A single tryptophan, exposed on a strand and the only one in the site, marks the surface targeted here on RNA 2',3'-cyclic phosphodiesterase, a bacterial enzyme. Every structure and binding outcome below was computed, none was measured, and any of them could be wrong.

Target sequence: MRTFVALEIPDWYAGEVADFVRSFGPTVEGRFTPPENYHVTLAFLGNTPEPAVRQVMDVLDELIRIATPATLTPEGLGTFGRPHDCTLWLGFKRTDELDDLARDLRERLSARGIPFDEKRFMPHLTLARRVQLPEGSLPAAGFPGRCRTARVTLFKSTLQPEGASYQPLYTVELPDLPR

Starting binder, a 75-residue minibinder: MDEVTIEVEDEDGNKIRLTIRVLDDNVVVEVDTDDEYVIMWFPFSRMSLEEILEYVKDLFGLTDESFDDLLEAIQ

Backbone model:
């Protein structure tokens, strides 16, 4: 099965992000992510055998002991890919908490021999795929506020004709208090 | 609108072409490498130019020498 580990986005914040996306108007064309699918990927594992899925669950349990909730603070928009066919995303401030969380997760995956995409951690929330960038500037105002998020979830990803479907397989909640 | 394009290197020696455009309410950073093409829009309400350049340095792992070259190119 195809899997990834991500920070979940609370419904109230997904609503703020969706409002921000509506402010783009009709000038940004693409396949927009449904707000219920909003997330911040910490590690993309790709094809993951069921024995490895159980080991990822153990890794998530270990994170409870060393990590605290992350604060997501928007810093701008970005794209991956060429302007005529790209992925549009909302970027977040890199903080020690976010970077440490992604690194601690990835180091534990590596120690167990679990493959994952080793590209640099770049905290972002995908807004749309198959985007054709307009010739003008993207909107620069009305960004969402800050969001503190505590839920780290292993998702199963399935492609469907209408887009990706994400099924939560396992969730941990990071504690507010230092251990 | 001021625009600067420069070739720099990351810590592994990979070449990165950066284009920095300073607009009225945004800085636009275009990053072109062998592996990826990334555009970022940074509103001035969120980050200063100096903060944006440091963010780009850290994110793409630019060498200190490349970062100095970038600063000189922008002034």
């Amino acid at each position: 099965m195809r899997t990834f580990v991500a920070l979940e986005i609370p419904d109230w914040y997904a609503g703020e992000v969706a409002d921000f996306v509506r402010s783009f108007g009709p000038t940004v064309e693409g396949r927009f992510t449904p707000p219920e699918n909003y997330h911040v990927t910490l590690a993309f594992l790709g094809n993951t055998p069921e024995p490895a899925v159980r080991q990822v669950m153990d890794v998530l349990d270990e994170l409870i002991r060393i990590a605290t909730p992350a604060t997501l603070t928007p810093e701008g928009l970005g794209t991956f890919g060429r302007p005529h066919d790209c992925t549009l995303w909302l970027g977040f401030k890199r903080t020690d908490e976010l970077d440490d969380l992604a690194r601690d997760l990835r180091e534990r995956l590596s120690a167990r021999g679990i493959p994952f995409d080793e590209k640099r951690f770049m905290p972002h929330l995908t807004l749309a795929r198959r985007v054709q960038l307009p010739e003008g500037s993207l909107p620069a105002a009305g960004f969402p506020g800050r969001c503190r998020t505590a839920r780290v979830t292993l998702f199963k990803s399935t492609l469907q004709p209408e887009g990706a479907s994400y099924q939560p397989l396992y969730t941990v909640e990071l504690p507010d208090l230092p251990r | 609108m001021d625009e600067v394009t420069i070739e720099v290197e990351d810590e592994d020696g990979n070449k990165i072409r950066l284009t920095i455009r300073v607009l009225d309410d945004n800085v636009v950073v275009e990053v072109d490498t062998d592996d990826e093409y990334v555009i970022m829009w940074f509103p001035f309400s969120r980050m200063s130019l100096e903060e944006i350049l440091e963010y780009v340095k850290d994110l793409f792992g630019l060498t200190d020498e490349s970062f100095d070259d970038l600063l000189e190119a922008i002034q």

That tryptophan, W89, lay beside a target strand running from E75 to F80. Around them were three arginines (R82, R94, R120), the acidic E75, and a nonpolar patch formed by L133, L138, A140 and F143. In the starting model, binder strand 4 paired with the target strand through backbone hydrogen bonds from Y37, I39 and W41 to G81, T79 and L77. Binder helix 1 lay near R94, R120 and M122. Each design below changed the incumbent, the best binder so far, by one or two edits.

### Design 1: L59Q

L59, on binder helix 1, lay against target residues R94, R120 and M122, and its backbone hydrogen-bonded to R120. The edit exchanged this nonpolar side chain for a polar, uncharged one.

Binding after L59Q was predicted to be stronger, and the edit was carried forward. In the model, Q59 hydrogen-bonded to R94 and to the backbone of F121 while still touching M122. The binder's E36 lost its salt bridge with R120. A polar side chain probably suited these mixed surroundings better than leucine.

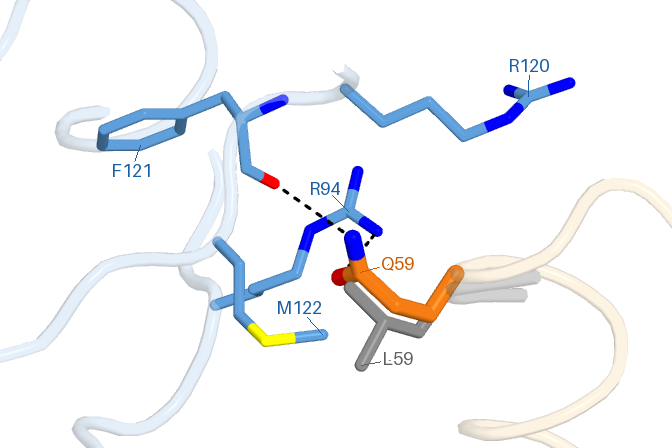
Close-up of L59Q with the old side chain in gray, the new one in orange and target residues R94, R120, F121 and M122 in blue. Only one of the repeated predictions is pictured each time, with dashes for its possible hydrogen bonds; only those that persist from model to model count as bonds in the text.

### Design 2: N26E and Y37F

N26, on binder strand 3, made only slight contact with L138 and A140 of the target. Y37, on strand 4, paired with G81 through its backbone and rested on G81, R82 and P83. The edits gave position 26 a negative charge and removed the hydroxyl at position 37.

Consider the two edits together: relative to the incumbent, the affinity of this binder for the target was predicted to be lowered, so neither was kept. E26 gained a hydrogen bond to S137, and F37 kept everything but its contact with P83. Elsewhere, P43 of the binder lost A140. One possible reason is that a charged group fitted poorly beside nonpolar L138 and A140.

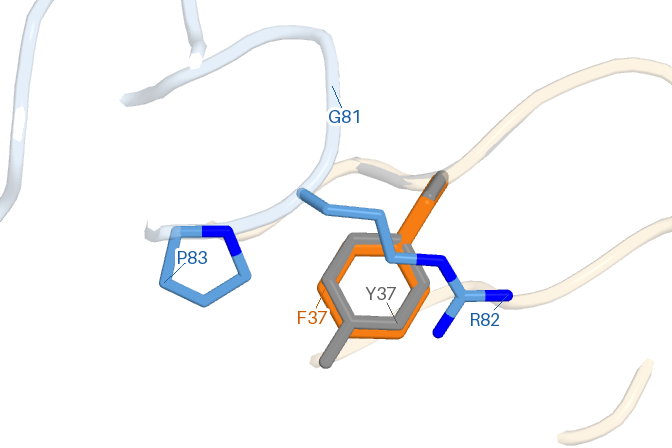
Close-up of Y37F with target residues G81, R82 and P83.

### Design 3: F42H and F60M

F42, on binder strand 4, grazed E75 of the target, while F60, on helix 1, lay against M122. One edit placed a smaller, more polar ring at position 42, and the other a flexible nonpolar chain at position 60.

When F42H and F60M were introduced into the incumbent, binding to the target was predicted to decline. The incumbent was retained. H42 still only grazed E75. M60 lost M122, though its backbone now hydrogen-bonded to R120. The binder's S45 and Y55 also gained contacts, so the modelled contacts did not clearly explain the loss.

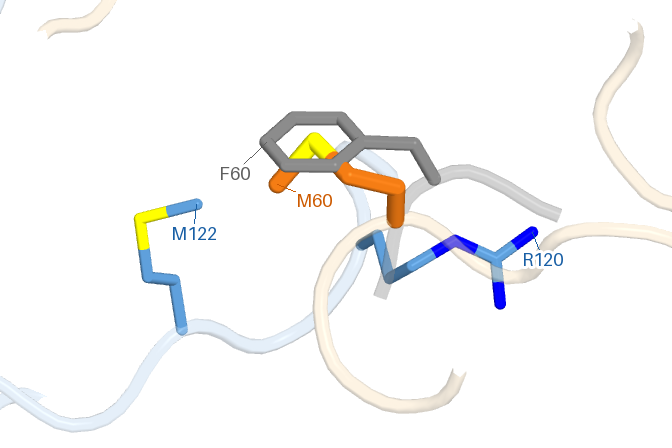
Close-up of F60M with target residues R120 and M122.

### Design 4: W41T

W41, on binder strand 4, covered G78, T79, L133 and L138 of the target with its broad aromatic side chain, and its backbone paired with L77. The edit put a small, polar threonine there.

Binding after W41T was predicted to be far weaker, and the edit was dropped. The backbone bond to L77 survived, but all the side-chain contacts disappeared. A new contact between the binder's N26 and A140 did not make up for them. The likely reason was the loss of a large nonpolar surface.

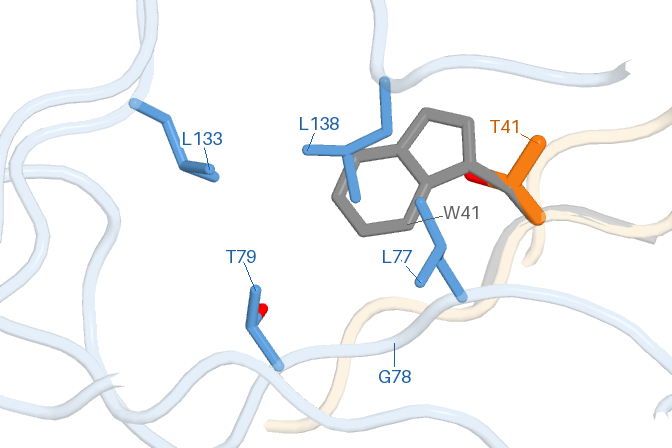
Close-up of W41T with target residues L77, G78, T79, L133 and L138.

### Design 5: I39T

I39, also on binder strand 4, met the target mainly through backbone hydrogen bonding with T79. The edit replaced its nonpolar side chain with a polar one that is also branched.

Consider I39T: relative to the incumbent, the affinity of this binder for the target was predicted to be neither raised nor lowered. The incumbent stayed as it was. T39 kept the backbone pairing with T79, while nearby Y37 lost its contact with P83. The unchanged result probably reflected a position that worked mostly through its backbone.

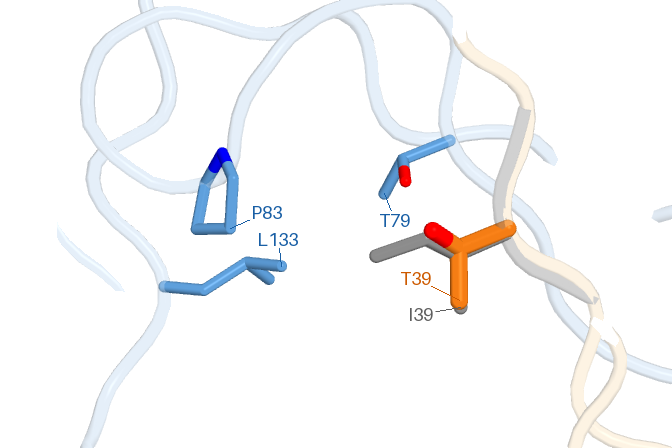
Close-up of I39T with target residues T79, P83 and L133.

### Design 6: W41M

This edit returned to W41, whose aromatic side chain still covered G78, T79, L133 and L138 in the incumbent. Methionine is nonpolar too, but slimmer and without a ring.

When W41M was introduced into the incumbent, binding to the target was predicted to decline, though less severely than with threonine. W41 was retained. M41 kept the backbone pairing with L77 and touched L77, L138 and A140, but it no longer reached G78, T79 or L133. Methionine probably replaced only part of the surface that tryptophan had covered.

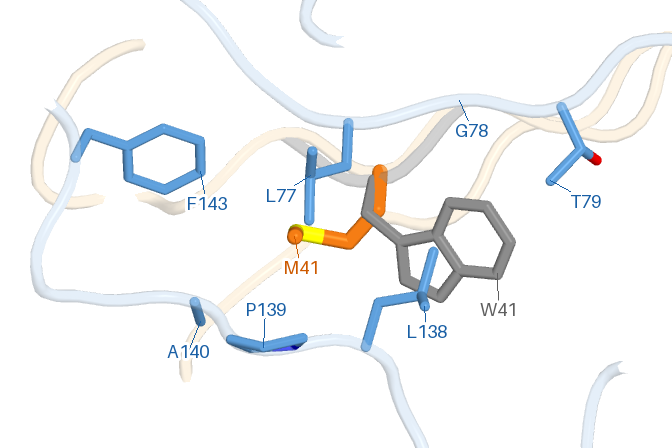
Close-up of W41M with target residues L77, G78, T79, L138, P139, A140 and F143.

### Design 7: R46T and D58E

R46, in a binder loop, hydrogen-bonded to the backbone of P74 and lay against P74, E75 and F143. D58, on helix 1, formed a salt bridge with R94. The edits shortened the first side chain, removing its charge, and lengthened the second, keeping its charge.

Binding after R46T and D58E was predicted to be about the same, and neither edit was carried forward. T46 only grazed E75 and K93, and E58 only grazed R94. Since so much contact was lost at no apparent cost, these two side chains probably contributed little in this setting.

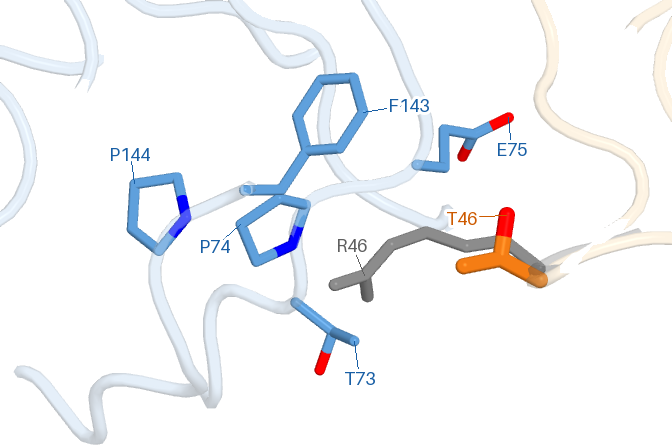
Close-up of R46T with target residues T73, P74, E75, F143 and P144.

### Design 8: Y37F

Here Y37F was made alone. In the incumbent, Y37 rested on G81, R82 and P83 and paired with G81 through its backbone.

Consider this single edit: relative to the incumbent, the affinity of this binder for the target was predicted to be essentially unchanged, and Y37 stayed. F37 kept the backbone pairing and its contacts with G81 and R82, losing only P83. The aromatic ring was probably enough here without the hydroxyl. The decline in Design 2 therefore pointed more toward N26E, or toward the pair acting together.

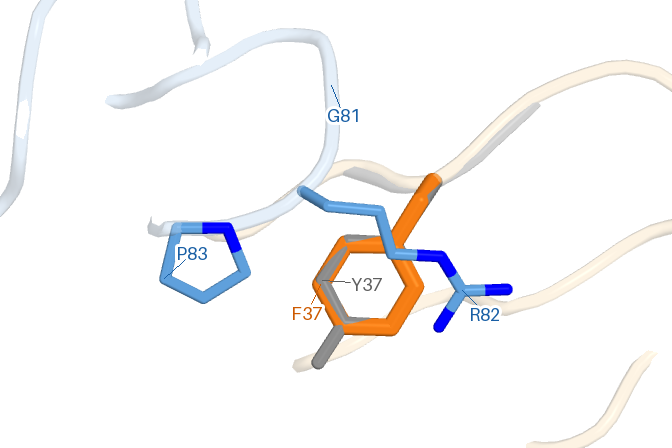
Close-up of Y37F, made alone, with target residues G81, R82 and P83.

### Design 9: L23K and Y55R

L23, on binder strand 2, had no steady contact with the target. Y55, on helix 1, lay against R94. Both edits introduced long, positively charged side chains.

When L23K and Y55R were introduced into the incumbent, binding to the target was predicted to improve, and both were carried forward. K23 hydrogen-bonded to the backbone of E135. R55 formed a salt bridge with E75, although it also sat close to the like charge of R94. Nearby, D24 bonded to S137 and N26 to the backbone of L138. The new attraction to E75 may have helped, but the two edits were not separated.

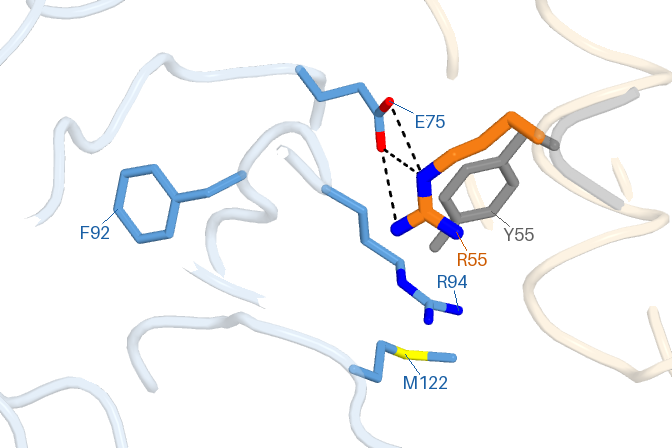
Close-up of Y55R with target residues E75, F92, R94 and M122.

### Design 10: F42A and R55Y

F42 now rested on E75, the same target residue that R55 held through a salt bridge. One edit cut position 42 back to a methyl group, and the other restored the starting tyrosine at position 55.

Binding after F42A and R55Y was predicted to be far weaker, so F42 and R55 both stayed. A42 made no steady contact, and Y55 touched only R94. R46 gained contact with E75, while D24 lost its packing against S137. Weakened engagement of E75 was a plausible cause, but the share of each edit remained unknown.

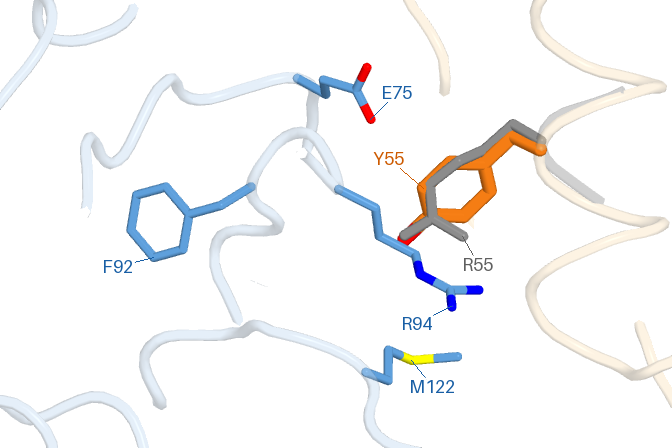
Close-up of R55Y with target residues E75, F92, R94 and M122.

### Design 11: V38M and Q59K

V38, on binder strand 4, lay against F80. Q59, on helix 1, hydrogen-bonded to the backbone of F121 and touched M122. The edits lengthened a nonpolar side chain at position 38 and added a positive charge at position 59.

Consider the pair: relative to the incumbent, the affinity of this binder for the target was predicted to be greatly lowered. Neither edit was kept. M38 reached both F80 and M122, and K59 formed a salt bridge with E75. However, K23 and N26 lost their hydrogen bonds to the target, and R55 came close to K93. Another positive charge may have been poorly placed near R94 and R120.

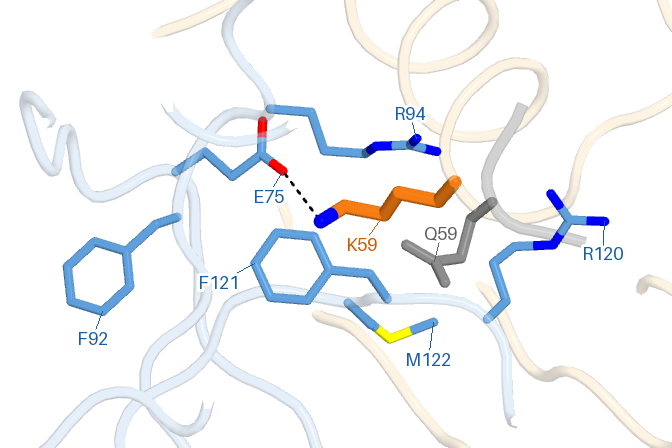
Close-up of Q59K with target residues E75, F92, R94, R120, F121 and M122.

### Design 12: V38M

V38M was then made without the change at position 59. In the incumbent, V38 touched F80 alone.

When V38M was introduced into the incumbent, binding to the target was predicted to hold steady, and V38 was retained. M38 touched F80, W89 and M122, while F60 lost its contact with M122. That exchange may have balanced out. The result also shifted suspicion for the large loss in Design 11 toward Q59K, or toward the combination.

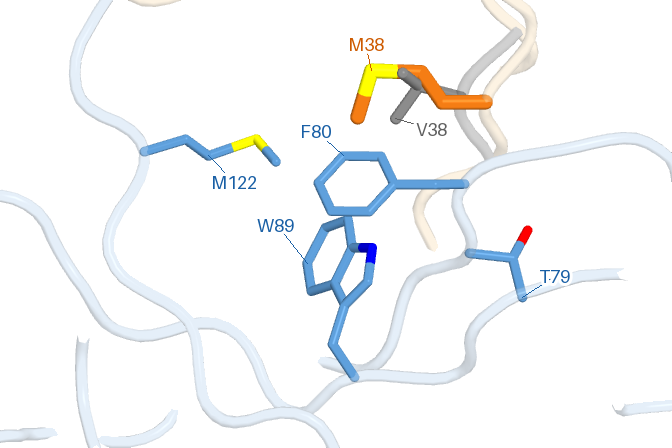
Close-up of V38M with target residues T79, F80, W89 and M122.

### Design 13: R46E and D58K

R46 hydrogen-bonded to the backbone of P74 and rested on F143. D58 now barely met R94. The edits reversed the charge at both positions.

Binding after R46E and D58K was predicted to be about the same, and the incumbent stood. E46 made no steady contact. K58 lay against R94 despite their like charges and formed a salt bridge with D99. Attraction to D99 may have offset the repulsion from R94.

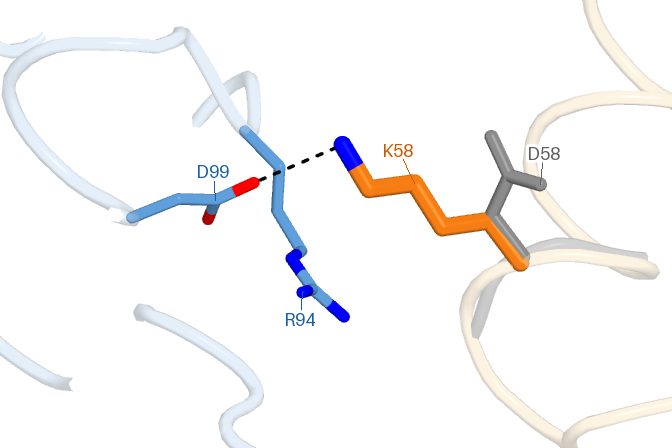
Close-up of D58K with target residues R94 and D99.

### Design 14: P43D and M47T

P43, on binder strand 4, lay against A140 and F143, and M47, in the following loop, lay against E75. The edits exchanged two nonpolar side chains for an acidic one and a small polar one.

Consider P43D with M47T: relative to the incumbent, the affinity of this binder for the target was predicted to be much lower, and both edits were rejected. D43 only grazed E75, and T47 made no steady contact. K23 and D24 also lost their hydrogen bonds to the target. An acid probably suited neither the nonpolar patch nor the neighborhood of E75, though M47T may have contributed.

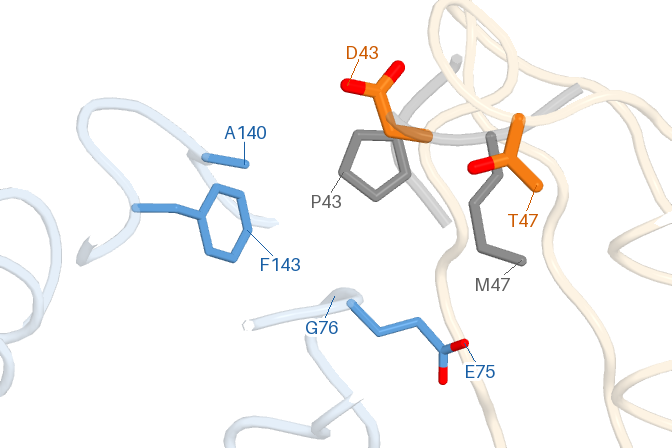
Close-up of P43D and M47T with target residues E75, G76, A140 and F143.

### Design 15: D32P and I39V

D32, on binder strand 3, formed a salt bridge with R82. I39 kept its backbone pairing with T79. The edits put an uncharged, rigid proline at position 32 and a slightly smaller nonpolar side chain at position 39.

When D32P and I39V were introduced into the incumbent, binding to the target was predicted to decline, so neither was carried forward. P32 made no steady contact, while V39 preserved the pairing. D24 lost its bond to S137, although K23, N26 and E36 gained contacts. The missing salt bridge with R82 was a likely cause.

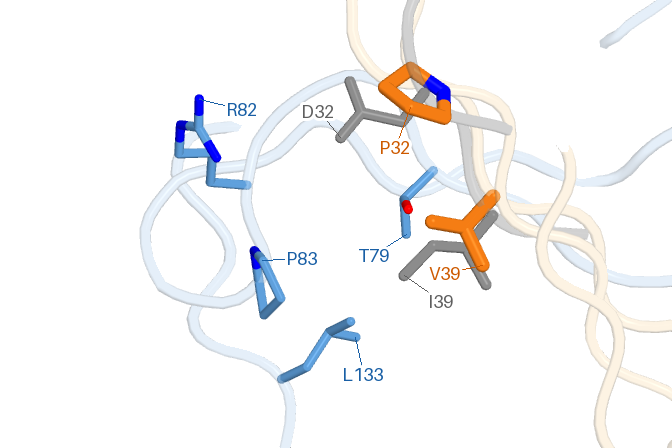
Close-up of I39V and D32P with target residues T79, R82, P83 and L133.

### Design 16: K23R and I39V

K23 hydrogen-bonded to the backbone of E135, and I39 paired with T79. This design kept the positive charge at position 23 in a bulkier form and repeated I39V.

Binding after K23R and I39V was predicted to be about the same, and the incumbent was unchanged. R23 only grazed S137, D24 lost its bond to S137, and V39 kept its backbone pairing. The retained positive charge near E135 may have been sufficient. The result also made D32P the likelier source of the decline in Design 15.

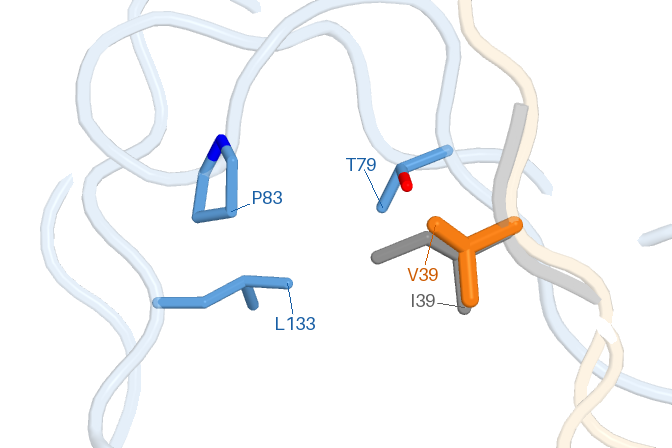
Close-up of I39V with target residues T79, P83 and L133.

### Design 17: E11N and D58E

E11, in a binder loop, formed a salt bridge with R120, and D58 grazed R94. One edit removed a negative charge, and the other extended one.

Consider these edits: relative to the incumbent, the affinity of this binder for the target was predicted to be neither raised nor lowered, and neither was adopted. N11 made no steady contact. E58 lay against R94 but came near the like charge of D99. Gains and losses of charge may have cancelled.

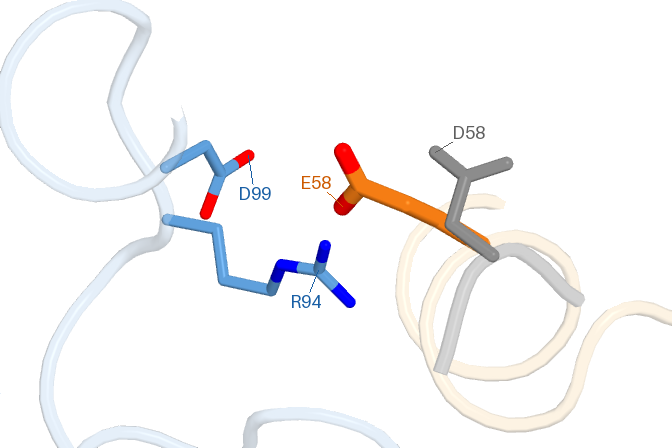
Close-up of D58E with target residues R94 and D99.

### Design 18: D25E and M40K

D25, in a binder loop, barely met A140, while M40, on strand 4, lay against W89. The edits lengthened an acid and replaced a nonpolar side chain with a positively charged one.

When D25E and M40K were introduced into the incumbent, binding to the target was predicted to decline, and M40 and D25 stayed. E25 still grazed A140. K40 kept W89 and gained a salt bridge with E75, but R55 lost both E75 and R94 and moved close to K93. The new lysine may have competed with R55 for E75.

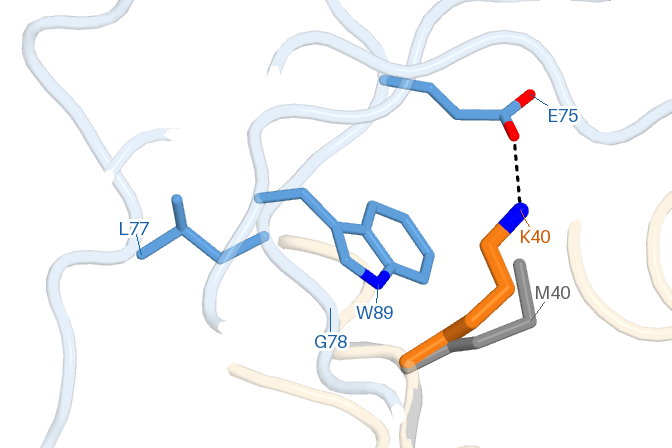
Close-up of M40K with target residues E75, L77, G78 and W89.

### The overall best

The best design was the incumbent from Design 9, carrying L59Q, L23K and Y55R. It was predicted to bind far better than the starting binder, with a confidently modelled interface.

Final sequence: MDEVTIEVEDEDGNKIRLTIRVKDDNVVVEVDTDDEYVIMWFPFSRMSLEEILERVKDQFGLTDESFDDLLEAIQ

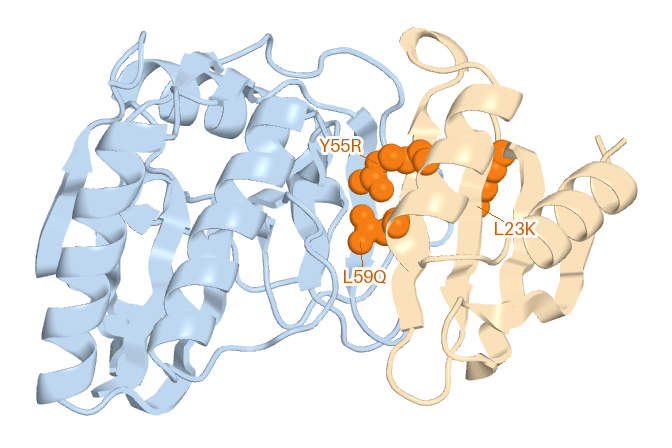
The whole final complex, with the target in pale blue, the binder in pale orange and the side chains that differ from the start as orange spheres.

### What this target wants from a binder

The predictions favored a strand paired with target residues L77, T79 and G81, with a broad aromatic side chain at binder position 41. Tryptophan there covered G78, T79, L133 and L138; methionine was worse and threonine far worse, although both kept the backbone pairing. Position 39 tolerated isoleucine, threonine or valine, position 38 valine or methionine, and position 37 tyrosine or phenylalanine.

Around that core, the predictions favored nonpolar P43 against A140 and F143, and probably the large ring of F42 near E75, though both were tested only alongside other edits. An acid at position 32 appeared useful for R82. At position 59, neutral, polar glutamine outperformed leucine, while lysine came with a large loss in a paired design. R55 was favored as a partner for E75, with K23 nearby, but their separate contributions remain unresolved. Positions 46 and 58 tolerated even charge reversal.

The predictions advise against shrinking W41, placing an acid at position 43, or adding positive charge at positions 40 or 59, where it may disturb R55 or crowd the target's arginines. They also show that a new salt bridge or hydrogen bond does not ensure a better design when it comes at the expense of existing contacts.